# Fitting a minibinder to a P-loop hydrolase

The surface covered by this binder was a patchwork of helix, strand and loop, with leucines lying among charged and polar side chains. It belonged to a P-loop containing nucleoside triphosphate hydrolase protein from leotiomyceta, and the sequence used may represent just one domain.

Target sequence: MDSQTITILFVGDERCGKSTLLSRISRGRHNLKGRDSITLLRDLDQPFIFDIRARRGDYRLEFYDTSSPESWRLLRPDLVILCYDISQRLSLINLQRVWNKEVRTAGVTGDNTPVLMLGLKRDLRSENDPNGTIYPQEAYRMAQEMRLDKYMECSAVTGELLEEVFDDICTTALKTTTSEGGQSEGGCTIM

The starting minibinder, 64 residues long: GYNGPYTLAEYIDMFEKMIKKHPENAKIFERALNKNIRYAKTEEERAKFKALLKKFGLKRLDIR

Predicted starting complex, target first:
Amino acid sequence: MDSQTITILFVGDERCGKSTLLSRISRGRHNLKGRDSITLLRDLDQPFIFDIRARRGDYRLEFYDTSSPESWRLLRPDLVILCYDISQRLSLINLQRVWNKEVRTAGVTGDNTPVLMLGLKRDLRSENDPNGTIYPQEAYRMAQEMRLDKYMECSAVTGELLEEVFDDICTTALKTTTSEGGQSEGGCTIM
Amino acid sequence: GYNGPYTLAEYIDMFEKMIKKHPENAKIFERALNKNIRYAKTEEERAKFKALLKKFGLKRLDIR
């Protein structure tokens, strides 16, 4: 049986939590619940690899968190996750104005490439944020306006919604190998 | 197979330029080249990507 490699690219501000998330999930699915102390993996440990055996064949998910936008055209990701820090409004602004634009540059994503939006550091959301609290409804509306496929949130530190986010990413990744494709039908969904 | 907005020749040239410019990303380029070899639709396409692996001393990987 042929197997397929699925390339998943995480994009966002350097300190928005992407490396923490990937470091936590790289230790295996059984470590996705509850609070955890996280040791960051080095950049040279990329990609982070998960093998999945499914009825239709074997799949290898390769997760990249690279800071080199020039390399994205050569990776040609099958799935893109736009990330921001829920506690840092600037990272949400950058997601819309910088990162969404960069991944839509010709040769990085195609017309059929799903692009998901992920709010990180959900545990740091504060009702007293001096820059204005980012509620899920605001971020979801922005994802809809950018025509993204799904809005999700989690905390890599507390584990809140982490398993759900990982499952959604894996499910979407596997769908990219089918005729249905990984994009949402009828606009952006919310987890 | 390769189905991006660039010609195959342009895409090969992009790989070559990026590997020279960013040797610190060799592991990323190695995997990208192996993906292109695995899913190439023609022997010409496959041979061109294999030649890049050899030219830069990158390894063939068991890309499933």

All structures were computed, and each effect came from comparing predicted interfaces, with nothing measured. Each mutant was made from the best design so far, called the incumbent, and judged against it. Residues below belong to the binder unless marked as the target's.

## 1. M18Y

The first change replaced a methionine in helix 1 with tyrosine. The starting design could not be placed reliably on the target, so M18 had no contacts to describe. Were the binder to take on M18Y, the predicted result would be essentially no change in binding.

Y18 lay against target E70 and L74, but finding a surface for the ring was apparently not enough in this setting. The starting design remained the incumbent.

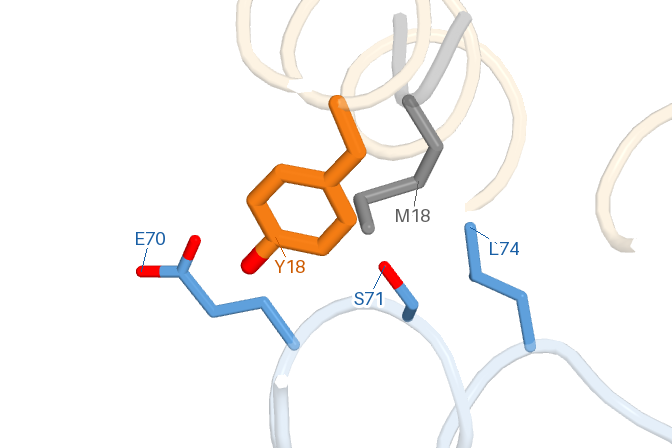
M18Y is shown with the old side chain in gray, the new one in orange, and target E70, S71 and L74 in blue. In every panel, a dashed line is a polar contact in that particular model; the text goes by what most predictions agree on, which may be fewer bonds.

## 2. R31N

R31 in helix 2, likewise without dependable contacts, became asparagine. R31N on the binder: predicted binding went up against the incumbent.

The binder now had a credible placement, with N31 resting on target P47 and hydrogen bonding to target R60. An arginine near that target arginine may have been repelled, whereas a short, neutral amide could accept a hydrogen bond from it. R31N was carried forward.

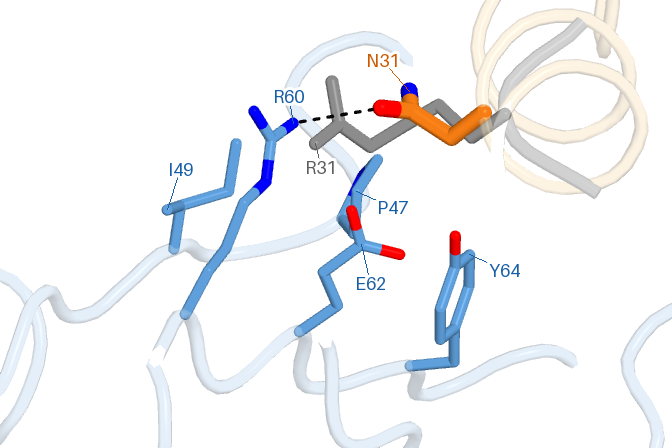
R31N is shown beside target P47, I49, R60, E62 and Y64.

## 3. Y11I, K35L and R64M

Y11 in helix 1 had leaned on target L74 and R76 and hydrogen bonded to that leucine's backbone. K35 in helix 2 had a hydrogen bond to target T7 and a salt bridge to target D78, while the terminal R64 grazed target D2. With Y11I, K35L and R64M in place, the binder was predicted to bind far worse.

No reliable complex emerged, and the mutant was dropped. The hydrophobic replacements could not reproduce the polar bonds of Y11 and K35, a likely cause, although no single change could be blamed.

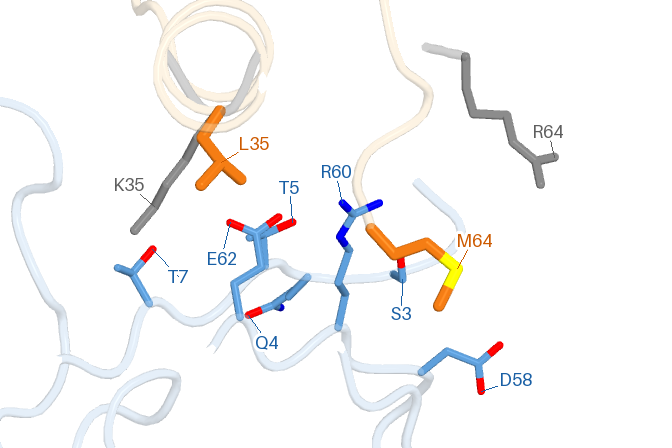
K35L and R64M are overlaid on the earlier design's pose, near target S3, Q4, T5, T7 and E62.

## 4. A32Q

A32 in helix 2, which only brushed target Y64 and L74, became glutamine. It seemed that A32Q left predicted affinity for the target lower.

The mutant had no trustworthy placement, so its contacts offered no explanation. Perhaps the longer side chain was hard to accommodate with the rest of the binder as it then stood. The incumbent kept its alanine.

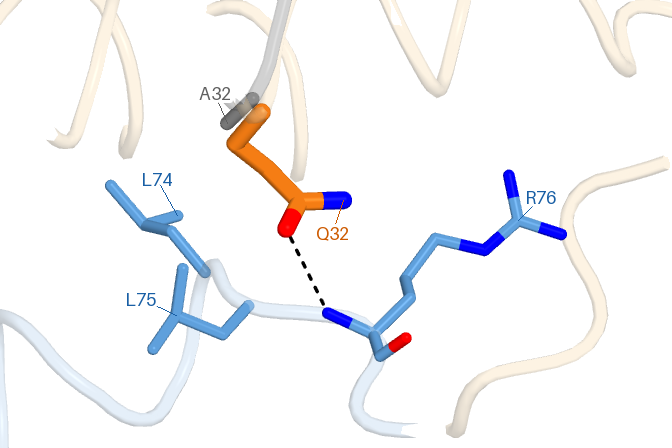
A32Q is shown with target L74, L75 and R76.

## 5. Y2F, M14Q and R38E

Y2 in the opening loop had rested on target R76, and M14 in helix 1 on target R73 and L74. R38 in helix 2 had touched target M1 and hydrogen bonded to the backbone of target S3. The mutant with Y2F, M14Q and R38E looked, in prediction, like a far worse binder than the incumbent.

It failed to dock convincingly and was set aside. Making position 14 polar beside a target leucine could have hurt, as could reversing the charge at 38, but the effects were not separable.

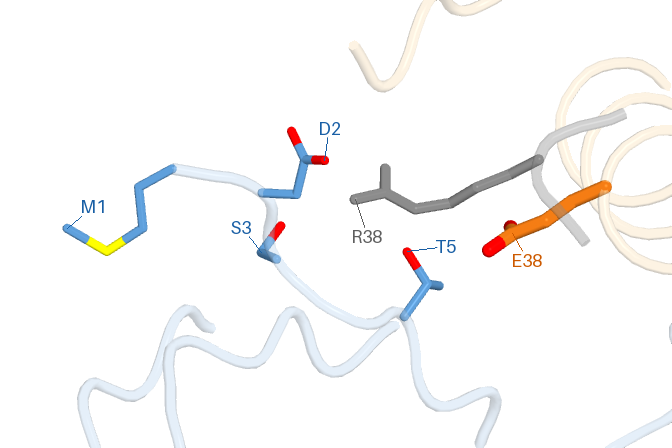
R38E is shown near target M1, D2, S3 and T5.

## 6. M18Y and A32Q

Two earlier changes came back together. In the incumbent, M18 sat against target E70, S71 and L74, and A32 still skimmed target Y64 and L74. Were the binder to adopt both M18Y and A32Q, the expected result would be improved binding.

Y18 kept the methionine's partners, while Q32 settled against target L75 and hydrogen bonded to its backbone. Nearby, I28 met target L44, F29 met target L75, and N31 bonded to target E62. Hydrogen bonds from N3 to target R76 and from Y6 to target R73 disappeared.

Since A32Q alone had harmed this same incumbent, the tyrosine made the difference when glutamine was present. Its larger ring may have adjusted the binder's seating so that helix 2 fitted more closely. Both changes were kept, a reminder that a residue's value depends on its surroundings.

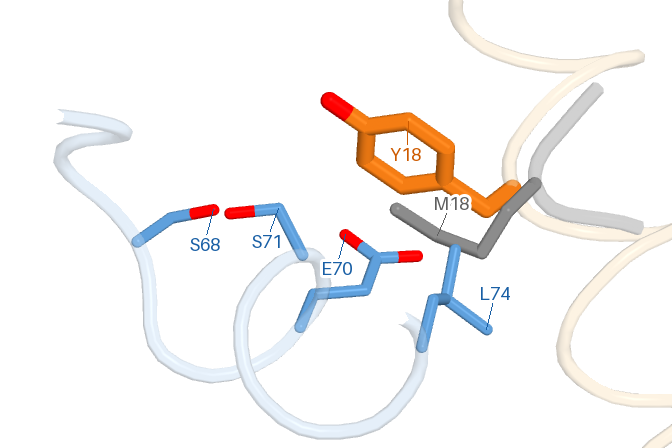
M18Y is shown among target S68, E70, S71 and L74.

## 7. R38L

R38, by now only lightly touching target T5, became leucine. R38L on the binder: computed binding fell sharply against the incumbent.

The binder lost its well-defined placement, and R38 stayed. So faint a contact did not explain so large a loss. The arginine's charge or polarity may have mattered in ways that direct contacts did not reveal.

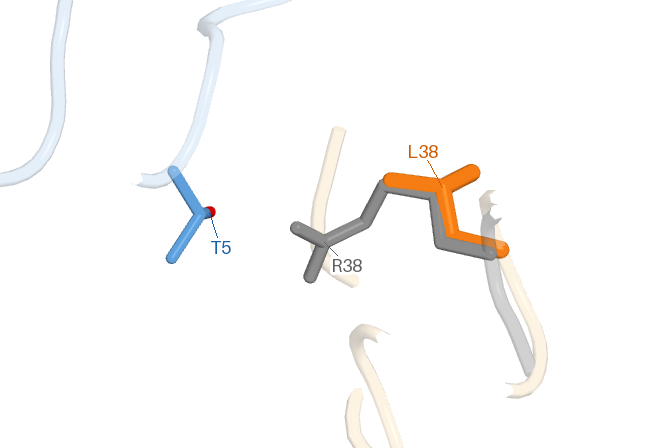
R38L is overlaid on the earlier design's pose, beside target T5.

## 8. Y18S and K35S

Y18 had covered target E70, S71 and L74. K35 had lain along target T5, bonding to its backbone and to target T7 and pairing with target D78. With serine at both positions, the modelled binder plausibly bound far worse.

It docked differently, with S18 hydrogen bonding to the backbone of target D43, and S35 to target D51 and R60. Serine offered neither the ring's surface nor the lysine's reach and charge, which probably left the original arrangement unsupported. New hydrogen bonds did not mean a better interface, and neither change was kept.

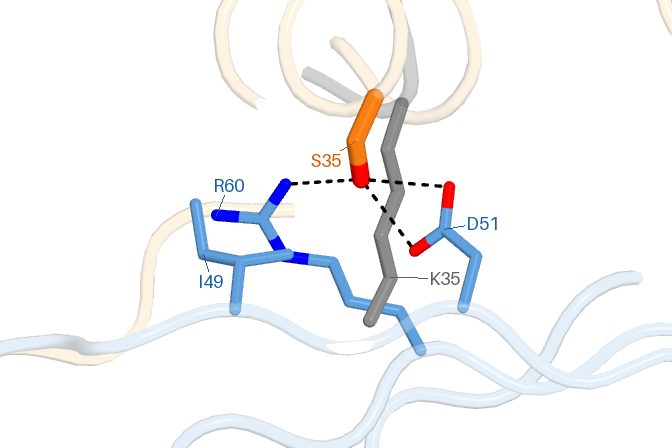
K35S is shown near target I49, D51 and R60, with the old binder overlaid on the new pose.

## 9. F15Y and K35F

F15 in helix 1 had pressed on target L74, and K35 still engaged target T5, T7 and D78. F15Y with K35F appeared to leave predicted affinity much lower.

No convincing complex formed, and the incumbent stood. Phenylalanine could supply none of the lysine's polar bonds, though the added hydroxyl at 15 might also have been unwelcome beside a leucine.

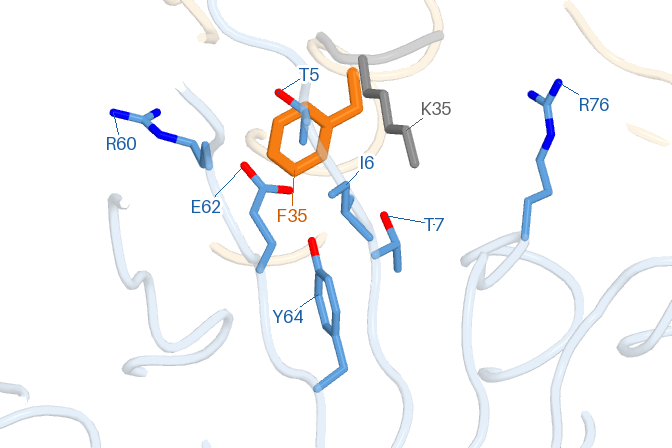
K35F is overlaid on the earlier design's pose, near target T5, I6, T7, E62 and R76.

## 10. M14V and R38P

M14 had contacted target R73 and L74, while R38 just reached target T5. The mutant carrying M14V and R38P looked like a much weaker binder than the incumbent in the prediction.

V14 retained only target L74, and P38 had no consistent partner. Q32 traded its bond to the backbone of target L75 for one to target T7, and K35 came close to the like-charged target R76. Y11 stopped packing against that arginine, and N31 left target P47. Proline may have distorted helix 2, and valine is both shorter than methionine and less suited to helices. Both changes were discarded.

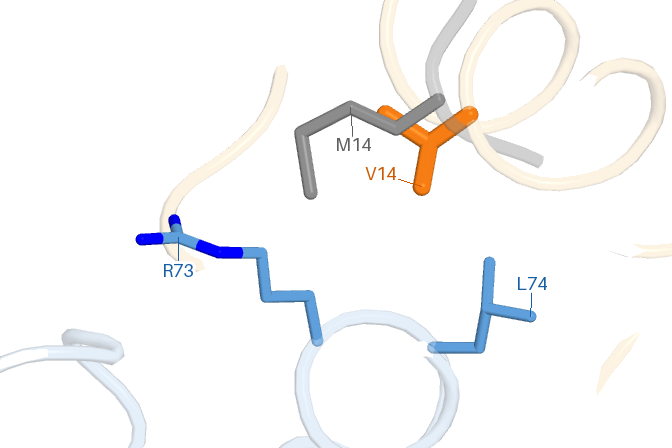
M14V is shown with target R73 and L74.

## 11. Q32I

Q32, which lay against target L75 and bonded to its backbone, became isoleucine. Were the binder to take on Q32I, the computed result would be a large loss of binding.

I32 nestled against target L74 and L75, but its side chain could not hydrogen bond. K21 and H22 picked up target E70, and N25 target S71, while Y18 lost target S71, I28 lost target L44 and F29 lost target L75. The glutamine's bond had probably helped hold helix 2 where its neighbors could pack. Q32 stayed.

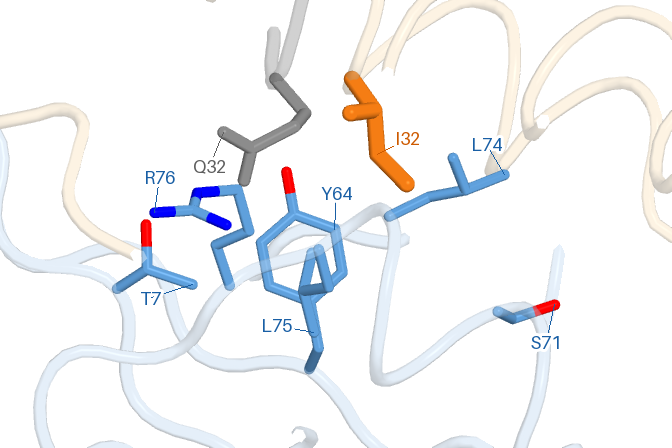
Q32I is shown among target T7, Y64, S71, L74, L75 and R76.

## 12. N31S and K48R

N31 had touched target P47 and E62, hydrogen bonding to the latter, whereas K48 in helix 3 had no lasting target contact. N31S and K48R on the binder: predicted binding rose above the incumbent's.

S31 kept the bond to target E62, and R48 remained without a regular partner. Q32 shifted its backbone bond from target L75 to target R76, Y6 regained its bond to target R73, and Y39 lost one to the backbone of target T5. The smaller serine may have let helix 2 settle more comfortably, although a contribution from R48 could not be excluded. Both were carried forward.

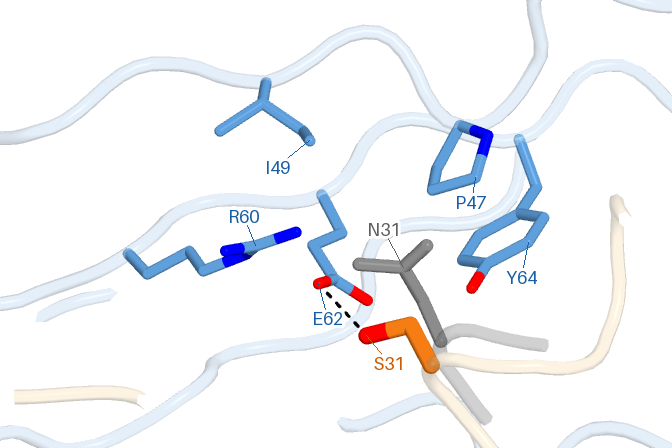
N31S is shown beside target P47, I49, R60, E62 and Y64.

## 13. Q32M

Q32, now resting on target L75 and bonded to the backbone of target R76, became methionine. With Q32M in place, the binder was expected to bind far worse.

M32 made only glancing contact with target Y64, L74 and L75, and Y6 lost its bond to target R73. Methionine resembles glutamine in length and flexibility, so this result, alongside Q32I, suggested that the hydrogen-bonding amide was what mattered. The incumbent was retained.

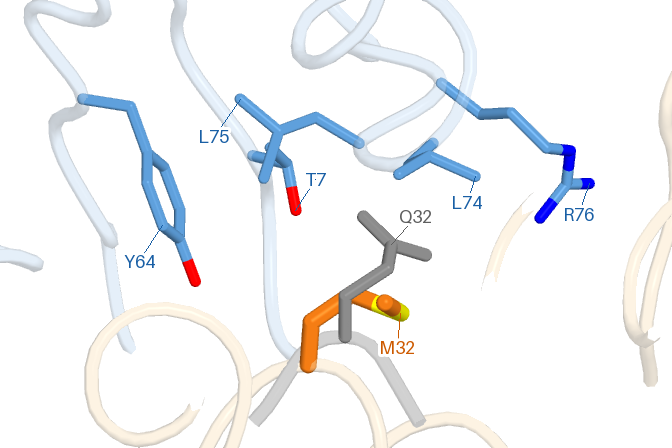
Q32M is shown with target T7, Y64, L74, L75 and R76.

## 14. P5N, N25Q and N36D

P5 in the opening loop had sat against target G107. In helix 2, N25 grazed target L44 and N36 had no steady partner. Together, P5N, N25Q and N36D seemed to leave modelled affinity higher.

N5 and Q25 kept their predecessors' contacts, while D36 formed a salt bridge with target R76 and Y11 gained a hydrogen bond to the same arginine. The new charge pair was the most obvious explanation, but N36D was not tested alone. All three changes entered the incumbent.

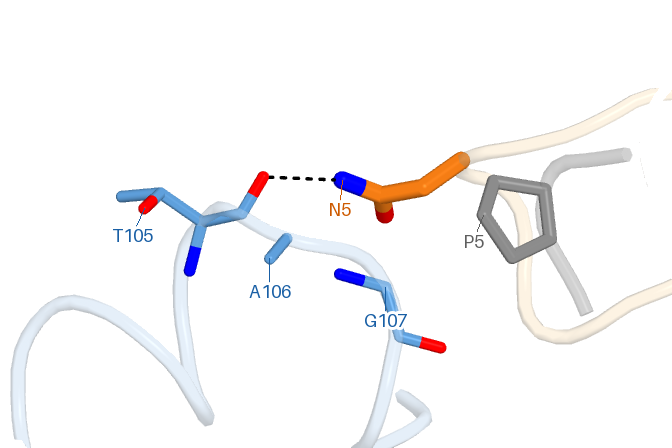
P5N is shown near target T105, A106 and G107.

## 15. M14E, S31F and D36K

M14 now only brushed target R73 and L74, S31 bonded to target E62, and D36 paired with target R76. The mutant combining M14E, S31F and D36K looked, as computed, like a far poorer binder than the incumbent.

It could not be positioned with confidence and was dropped. Each change was suspect: E14 put charge beside a target leucine, F31 replaced a small hydrogen-bonding group with a bulky ring, and K36 would have faced a positive target arginine.

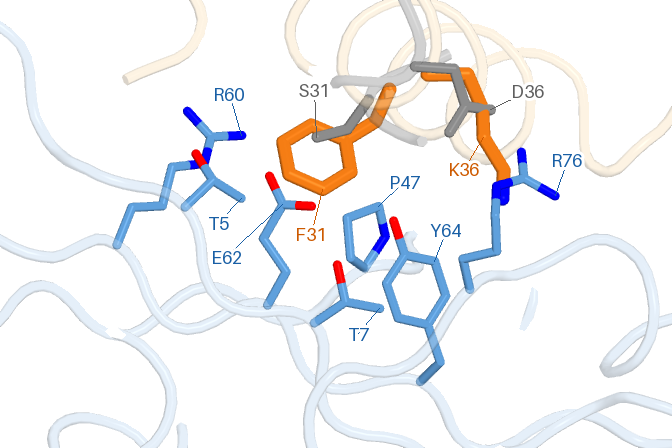
S31F and D36K are overlaid on the earlier design's pose, near target P47, R60, E62, Y64 and R76.

## 16. Y2P

Y2, which leaned on target R76 from the opening loop, became proline. Were the binder to take on Y2P, predicted binding would stay about the same.

P2 scarcely reached the arginine. The tyrosine's contact was probably dispensable because Y11, Q32 and D36 already engaged that target residue. With no gain, the incumbent kept Y2.

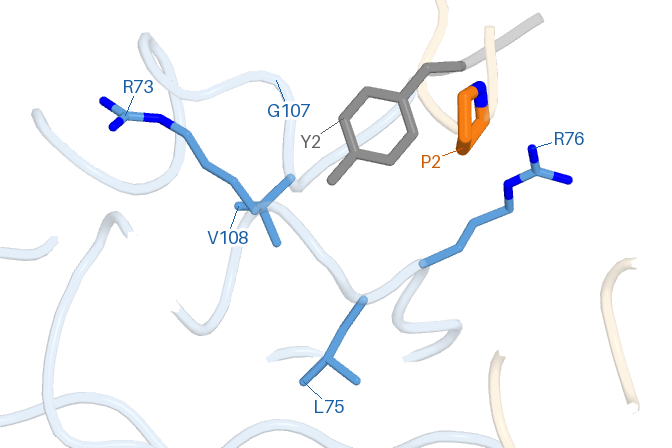
Y2P is shown with target R73, L75, R76, G107 and V108.

## The resulting design and the target's preferences

The best design overall was mutant 14: GYNGNYTLAEYIDMFEKYIKKHPEQAKIFESQLNKDIRYAKTEEERARFKALLKKFGLKRLDIR

It differed from the start by P5N, M18Y, N25Q, R31S (by way of asparagine), A32Q, N36D and K48R. Its interface was confidently modelled, and its predicted binding was far better than the starting design's.

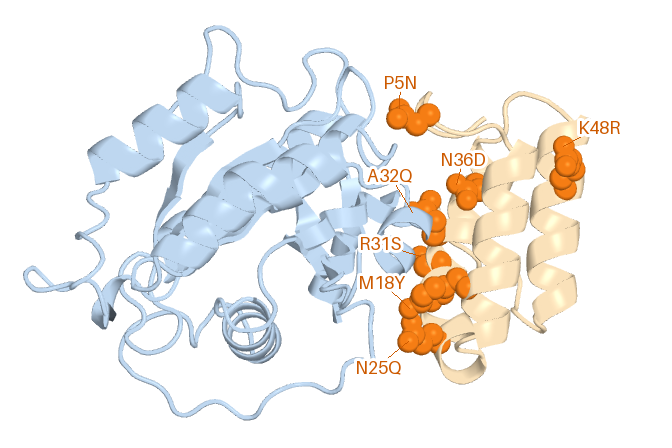
The whole final complex is shown with the target in pale blue, the binder in pale orange, and side chains that differ from the start as orange spheres.

The predictions favored aromatic and hydrophobic cover for the target's leucines. Y11, F15, Y18 and F29 gathered around target L74, with F29 also reaching target L75 and I28 meeting target L44. Tyrosine at 18 helped in the company of Q32.

Around that patch, they favored specific polar groups on helix 2: a small hydrogen-bonding residue at 31 for target E62, glutamine at 32 for the backbone around target L75 and R76, lysine at 35 for target T5, T7 and D78, and aspartate at 36 for target R76. The evidence for positions 11, 15, 35 and 36 came from contacts and combined changes, and that for 28 and 29 from contacts alone.

They disfavored arginine at 31, hydrophobic substitutes for Q32, and leucine in place of R38, despite that arginine's slight contact. Every mutant that replaced M14, K35 or R38 fared far worse, though usually with other changes present. Overall, the predictions favored keeping the leucine patch covered without trading the surrounding hydrogen bonds and charge pairs for more hydrophobic surface.